Interviewer: What surface does this nanobody cover on its target, a putative acetyltransferase from Alphaproteobacteria?

The target sequence is: MSAQALPAPALRPFLPADVPELAGIFRESIAELTGEDYSEAQQEAWMMLADDEQAFGAMLAGMLTIVATIGGMPVGFAALKGADHIDMIYVHPEFARRGVGSALCDALEKLAGARAAKRLTTDASDTARPFFERRGYLAQHRNTVMRGEEWLGSTRMEKALPAAGEGPAS

The starting nanobody is: QVQLVESGGGLVQAGGSLRLSCAASGFTSDDYFIAWFRRAPGKEREFVAAIIILNGFLFYTDSVKGRFTISRDHAKNTVSLQMNSLRPEDTAVYYCATFIIGENKLYWGQGTRVTVSA

Folding the sequences together gives this model.
Amino acid sequence: MSAQALPAPALRPFLPADVPELAGIFRESIAELTGEDYSEAQQEAWMMLADDEQAFGAMLAGMLTIVATIGGMPVGFAALKGADHIDMIYVHPEFARRGVGSALCDALEKLAGARAAKRLTTDASDTARPFFERRGYLAQHRNTVMRGEEWLGSTRMEKALPAAGEGPAS
Amino acid sequence: QVQLVESGGGLVQAGGSLRLSCAASGFTSDDYFIAWFRRAPGKEREFVAAIIILNGFLFYTDSVKGRFTISRDHAKNTVSLQMNSLRPEDTAVYYCATFIIGENKLYWGQGTRVTVSA
Repeated sequence: MSAQALPAPALRPFLPADVPELAGIFRESIAELTGEDYSEAQQEAWMMLADDEQAFGAMLAGMLTIVATIGGMPVGFAALKGADHIDMIYVHPEFARRGVGSALCDALEKLAGARAAKRLTTDASDTARPFFERRGYLAQHRNTVMRGEEWLGSTRMEKALPAAGEGPAS
Repeated sequence: QVQLVESGGGLVQAGGSLRLSCAASGFTSDDYFIAWFRRAPGKEREFVAAIIILNGFLFYTDSVKGRFTISRDHAKNTVSLQMNSLRPEDTAVYYCATFIIGENKLYWGQGTRVTVSA
């Protein structure tokens, strides 16, 4: 195998034992990748979601959560809420722009189609919006959400999924 | 109640094959996955393969791709792990596990031992 190409991430379902590592990925991703779009106070308020790891784990377990690994080590994760909403997608900063986000999003799109979703939605951070735009998601409207004492802007985005007979069976 | 029963473990020479089965019952929805994990002597439990029941979507750890195949038999309510080209490092207790999405509950079988001799 040539040392010039990095392997694609392997995907697997989330398990409760992953929670400490995924909380770490969540915090590192926000801290290292979003500073051009969000203040330090906003970043810290956002990261607080992972402070209670038990609550964080319960939230992930309540969704269809997929973990990306390289060499068995988690490097990213994404969660589909219900049939049709990408609630979370986070990639460790050291593996950003190496196809991990795309692999996770591809998997969620296929899984949503299998749950009979006609479209996927997400509330993309300003940092994540260009990623979703490149994948064919279209901006619908701006949102703000309160986290602690901070307001964080995001954009509701949507992508139509293939009709029956064009995509995966449900 | 959800129940998982593994079978098919044993002793095999390197290069050989084994087929593990997981009989799975007691589910009230299709919103779950079945996975195989293994624990080698002195090591932590590691993920091997999984199948999402609703759509048949498959996952494998890198070290088993091309050698192991996970599959589902709807008629028998079983999930199987066909293990080909076995190596001594595949020696482990293999566990069938399931996670029911939305219930936040993980179920484990009792495990079946696989020993691969050089």

Designer: A largely nonpolar patch: the target's L11 to P16, A61 to I66, and a helix bearing K110, L111, A114 and R115. Numbering runs sequentially along each chain, not by an antibody scheme. All structures and outcomes here are computed predictions, untested by experiment.

Interviewer: Each mutant faces the incumbent, the best design so far. In the binder's CDR3, N104 touches target A61. Does N104F compromise recognition?

Designer: No, predicted recognition improves, and this mutant becomes the incumbent. The ring reaches target P16, V19, Q54, G57 and A58 as well as A61, probably burying nonpolar surface that asparagine leaves exposed. Elsewhere, binder I101 gains target G62, while binder I52 loses target L111.

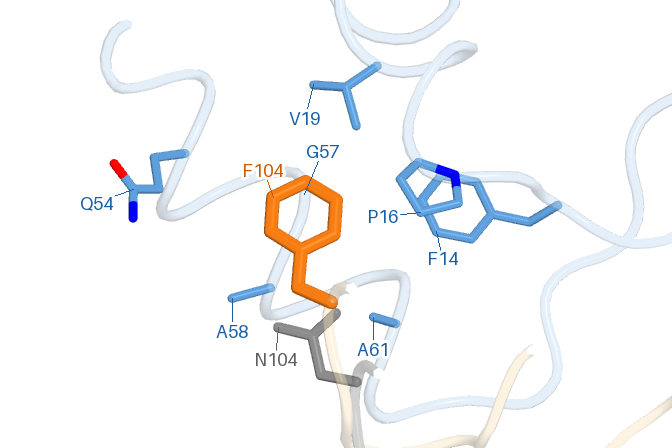
N104F near target P16, V19 and A61, with the old side chain gray, the new one orange and target residues blue. The close-ups each come from a single predicted structure, whose polar contacts are dashed; only those that persist from model to model count as bonds in the text.

Interviewer: In CDR2, N55 now rests against target L111. Real talk, is N55E bad news for binding?

Designer: No, good news: predicted binding rises, and E55 carries forward. Glutamate keeps L111, adds target A114 and R115, and forms a salt bridge with that arginine. The charge pairing likely explains the gain.

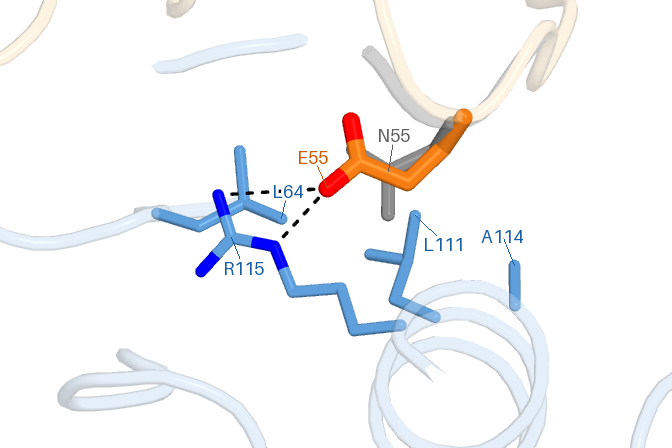
N55E beside target L111, A114 and R115.

Interviewer: L106 in CDR3 meets target L15 and P16. Would you keep the L106F mutant or drop it?

Designer: Drop it; modelled binding suffers. Phenylalanine finds no new partners, and binder I101 loses target G62. The extra bulk may nudge the loop out of place.

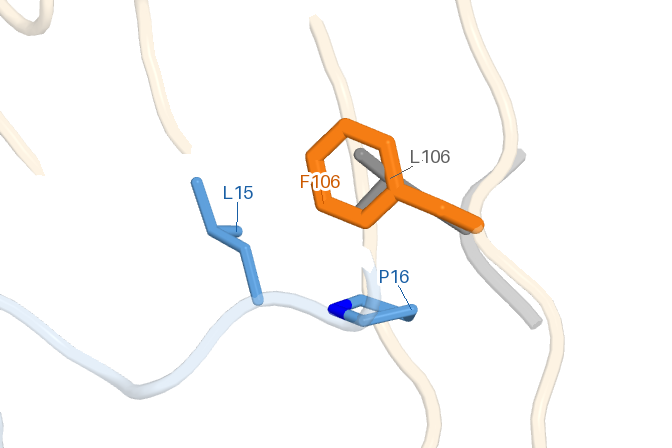
L106F beside target L15 and P16.

Interviewer: Binder E55 lies along target L111 and A114 and pairs with R115. Does binding survive E55W intact?

Designer: No, it is predicted to weaken. Tryptophan touches only R115, without a salt bridge. Binder F57 picks up target A114, but that apparently cannot replace the lost charge pair.

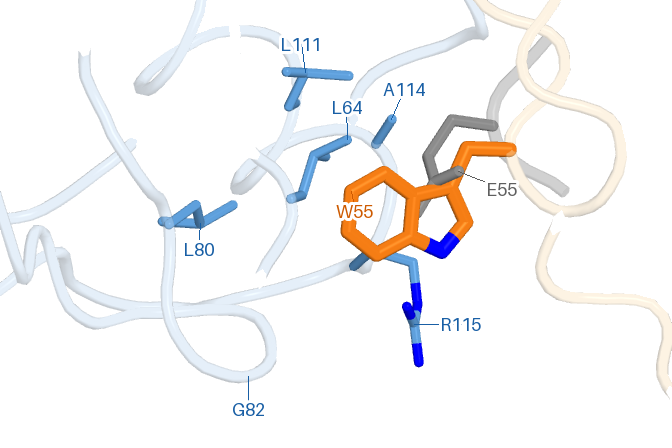
E55W with target L111, A114 and R115.

Interviewer: I52 in CDR2 contacts target L64. Is binding gained or reduced with I52V?

Designer: Neither; computed binding is about the same, so the incumbent stays. The shorter valine only grazes L64, suggesting that isoleucine's contact there contributes little.

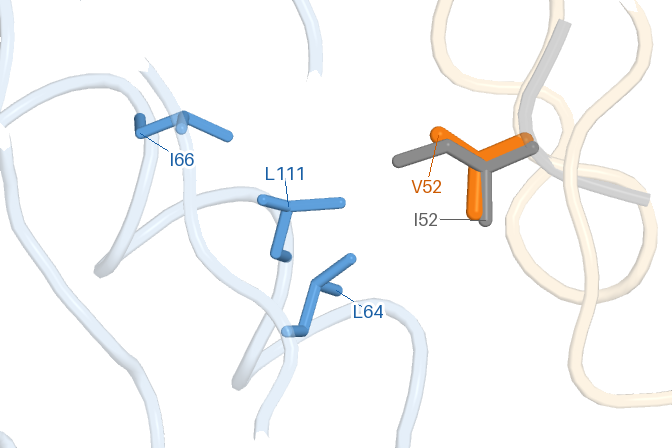
I52V near target L64, I66 and L111.

Interviewer: The incumbent's F104 sits against target P16, V19 and G57. Does F104H compromise recognition?

Designer: Yes, predicted recognition is compromised. Histidine contacts target A58 and A61 instead, and binder L106 loses target P16. A smaller, more polar ring seems a poorer match for this greasy spot.

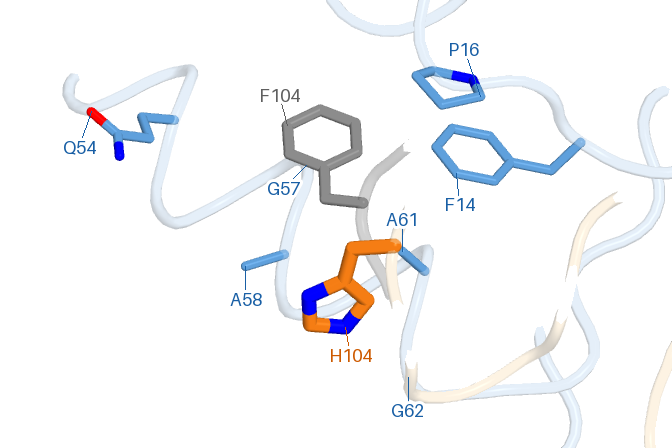
F104H among target P16, G57, A58 and A61.

Interviewer: F59 in CDR2 spans target L11, R12, P13 and I66, while binder F104 covers target P16, V19 and G57. Are F59N and F104P together bad news?

Designer: Yes, predicted binding suffers badly. No reliable bound arrangement emerges, so there are no new contacts to interpret. Both aromatic rings go, and proline may distort CDR3, but this mutant cannot apportion the blame.

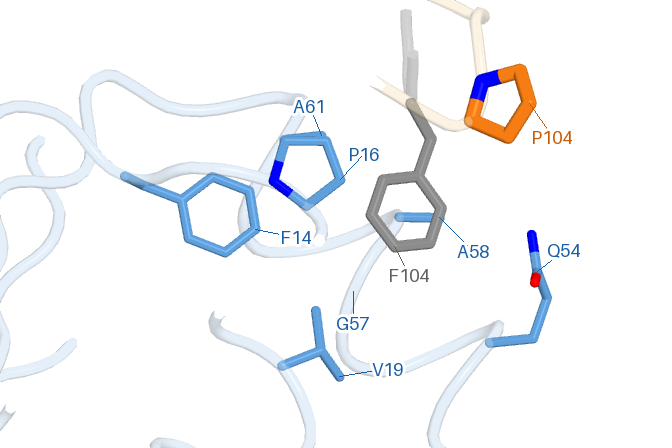
F104P, overlaid on the earlier design's pose, near target P16, V19 and G57.

Interviewer: G102 in CDR3 makes a backbone-to-backbone hydrogen bond with target A61. Keep G102I or drop it?

Designer: Drop it; expected binding falls. The hydrogen bond disappears, isoleucine finds no lasting partner, and binder I101 loses target G62. A side chain that branches so near the backbone may disfavor the loop shape that bond needs.

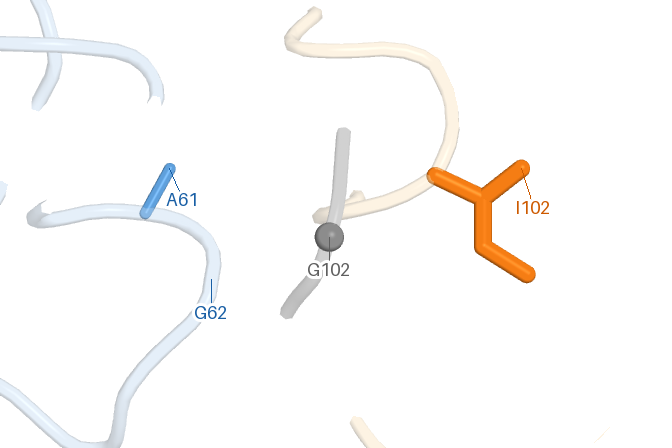
G102I beside target A61 and G62.

Interviewer: Back to binder F104, over target P16, V19 and G57. Does binding survive F104A intact?

Designer: No, it weakens in the prediction. Alanine merely brushes target A61. It is nonpolar, but presumably too short to cover the surface the ring does.

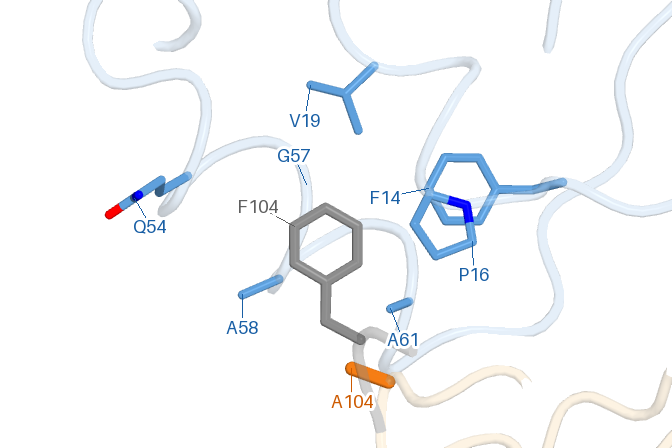
F104A near target P16, V19, G57 and A61.

Interviewer: Binder E55 has its salt bridge to target R115, alongside L111 and A114. Is binding gained or reduced with E55F?

Designer: Reduced, as modelled. Phenylalanine retains A114 and R115 but gives up L111 and the salt bridge. Taken with tryptophan, this suggests that charge matters more than bulk here.

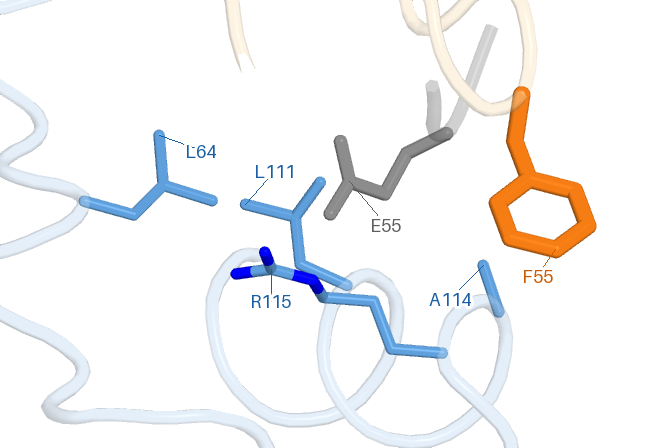
E55F beside target L111, A114 and R115.

Interviewer: Binder F59 lies across target L11, R12, P13 and I66. Does F59E compromise recognition?

Designer: Yes, severely, according to the prediction, and the nanobody can no longer be placed with confidence. Target R12 might look like a partner for glutamate, but the surroundings are mostly nonpolar, and burying a charge there is probably costly.

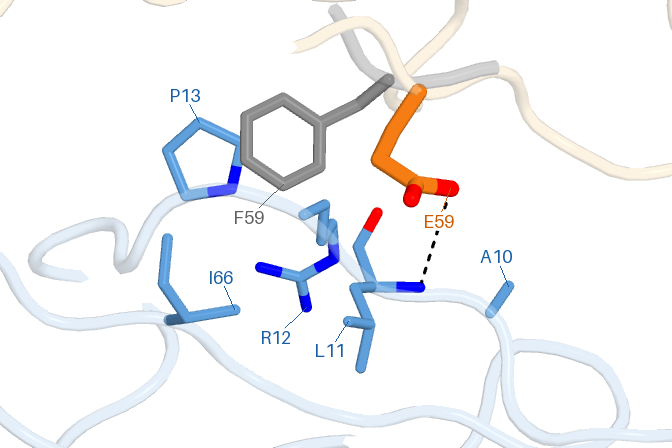
F59E with target L11, R12, P13 and I66.

Interviewer: A50 in CDR2 touches target P13. Is A50V bad news for binding?

Designer: Yes, computed binding suffers. Valine still touches P13, but its neighbors rearrange: binder I52 trades target L64 for P13, and binder F59 loses P13. Binder F57 also gains target A114, and binder I101 loses target G62. The added methyl groups seem to crowd an already filled space.

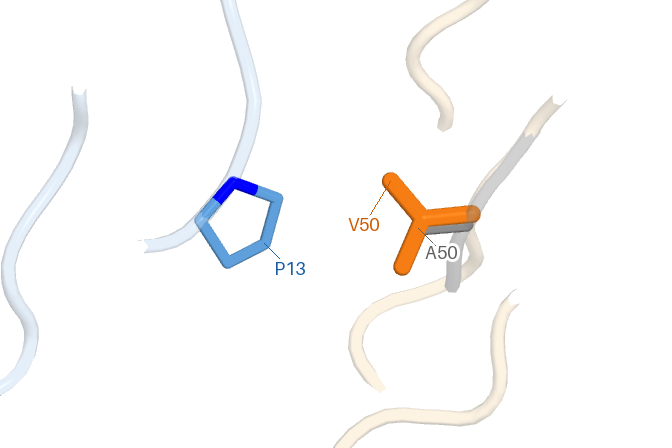
A50V beside target P13.

Interviewer: Binder L106 still contacts target L15 and P16. Would you keep or drop L106V?

Designer: Keep it; predicted binding improves, making this the incumbent. Valine retains only P16, so the contacts don't explain the gain. Given phenylalanine's result, a smaller residue may let CDR3 settle more comfortably.

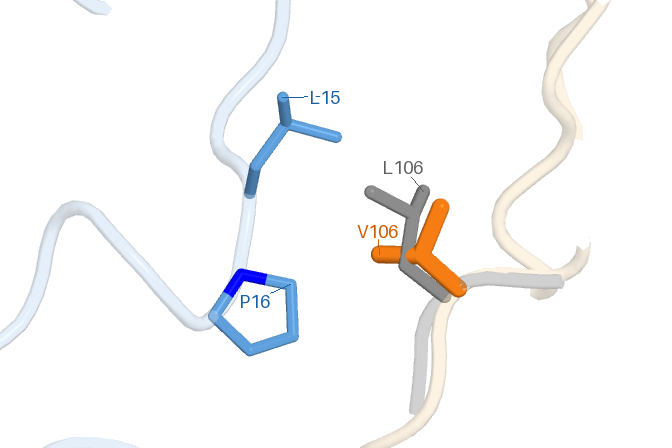
L106V beside target L15 and P16.

Interviewer: F57 in CDR2 leans on target K110 and L111. Does binding survive F57Y intact?

Designer: Yes, essentially intact in the prediction, and the incumbent keeps F57. Tyrosine holds both contacts and adds target A107. The shared ring probably does the work against this helix, with the hydroxyl adding little.

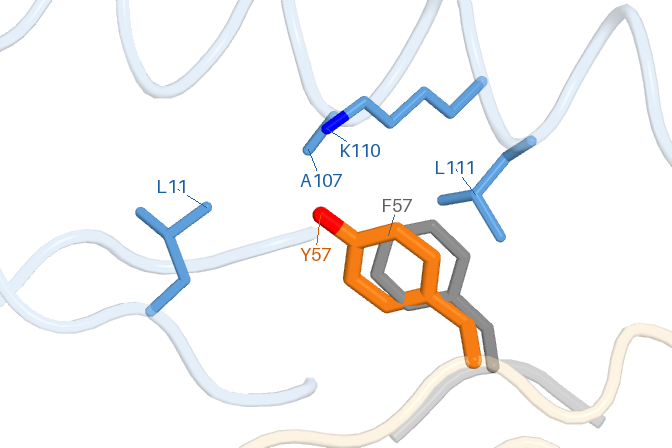
F57Y against target A107, K110 and L111.

Interviewer: Binder I52 touches target L64, and F99 in CDR3 touches target F14, P16 and A61. Is binding gained or reduced with I52F plus F99R?

Designer: Gained, by prediction, and both enter the incumbent. F52 reaches target P13, I66 and L111 as well as L64. R99 preserves the old ring's contacts and adds hydrogen bonds to the backbone of F14 and A61. Binder F57 gains target A107, while binder I101 loses target G62 and M63. Fuller nonpolar packing, the hydrogen bonds or both could be responsible; neither mutation appears alone.

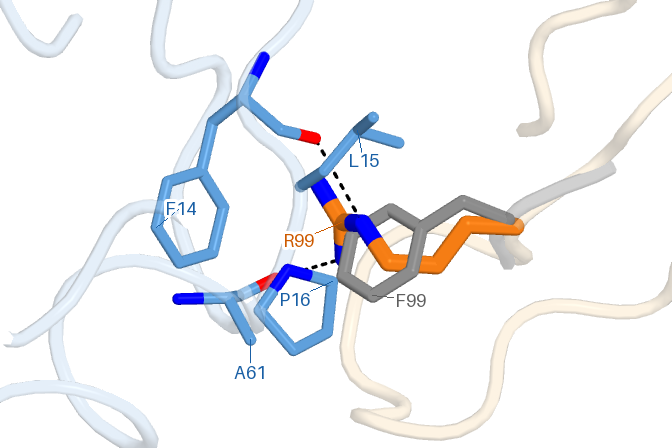
F99R among target F14, L15, P16 and A61.

Interviewer: Binder G102 still bonds to the backbone of target A61. Does G102N compromise recognition?

Designer: No, modelled recognition is about the same, and G102 stays. Asparagine preserves the hydrogen bond and touches target G62. It adopts glycine-like backbone shapes more readily than isoleucine does, which may explain their different outcomes.

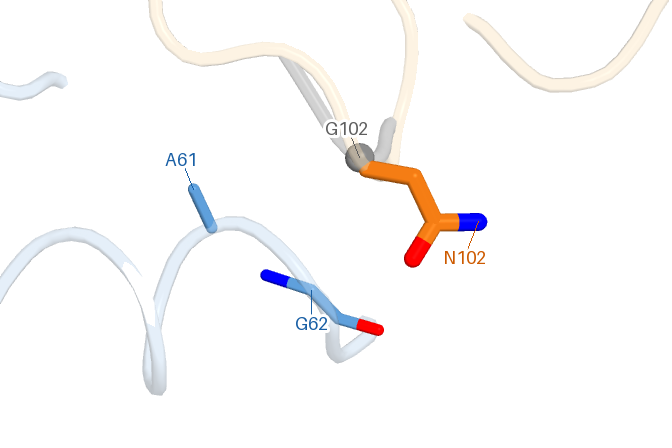
G102N beside target A61 and G62.

Interviewer: And binder F59, on target L11, R12, P13 and I66: is F59I bad news?

Designer: No, it's neutral news for predicted binding, so the incumbent stands. Isoleucine contacts only L11 and R12, yet that appears sufficient. Set against glutamate, it suggests that nonpolar character matters more here than the ring itself.

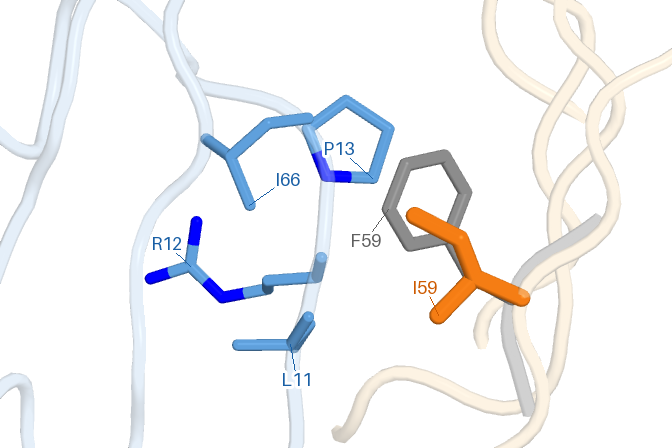
F59I with target L11, R12, P13 and I66.

Interviewer: Which design ranks best overall?

Designer: The one carrying N104F, N55E, L106V, I52F and F99R. It is predicted to bind far better than the start, with a confidently modelled interface.

Its sequence is: QVQLVESGGGLVQAGGSLRLSCAASGFTSDDYFIAWFRRAPGKEREFVAAIFILEGFLFYTDSVKGRFTISRDHAKNTVSLQMNSLRPEDTAVYYCATRIIGEFKVYWGQGTRVTVSA

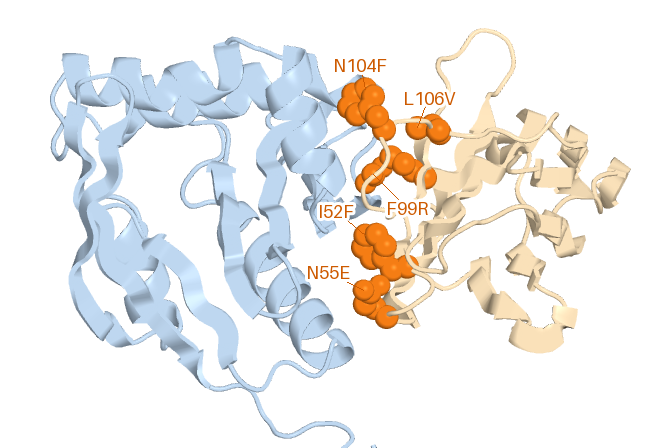
The whole final complex, with the target pale blue, the binder pale orange and side chains that differ from the start as orange spheres.

Interviewer: So what does this target want from a binder?

Designer: The predictions favor broad nonpolar coverage with a few well-placed polar contacts. On the binder, that means phenylalanine at 104 over target P16 and V19, a hydrophobic residue such as phenylalanine or isoleucine at 59 against the target's L11 and R12, and glutamate at 55 to pair with target R115, which binder D31 also engages. Binder F52 and R99 are favored as a pair, one filling nonpolar space and the other bonding to the target's backbone. Binder F33, F37 and F47 cover the target around P13 and L15, though no mutant tests them.

The predictions also favor keeping some binder positions compact: alanine at 50, valine at 106, and glycine or asparagine at 102 to preserve the backbone bond to target A61. They argue against extra bulk at 50 or 106, isoleucine at 102, aromatics in place of the charge at 55, a small or polar residue at 104 and, most strongly, a negative charge at 59.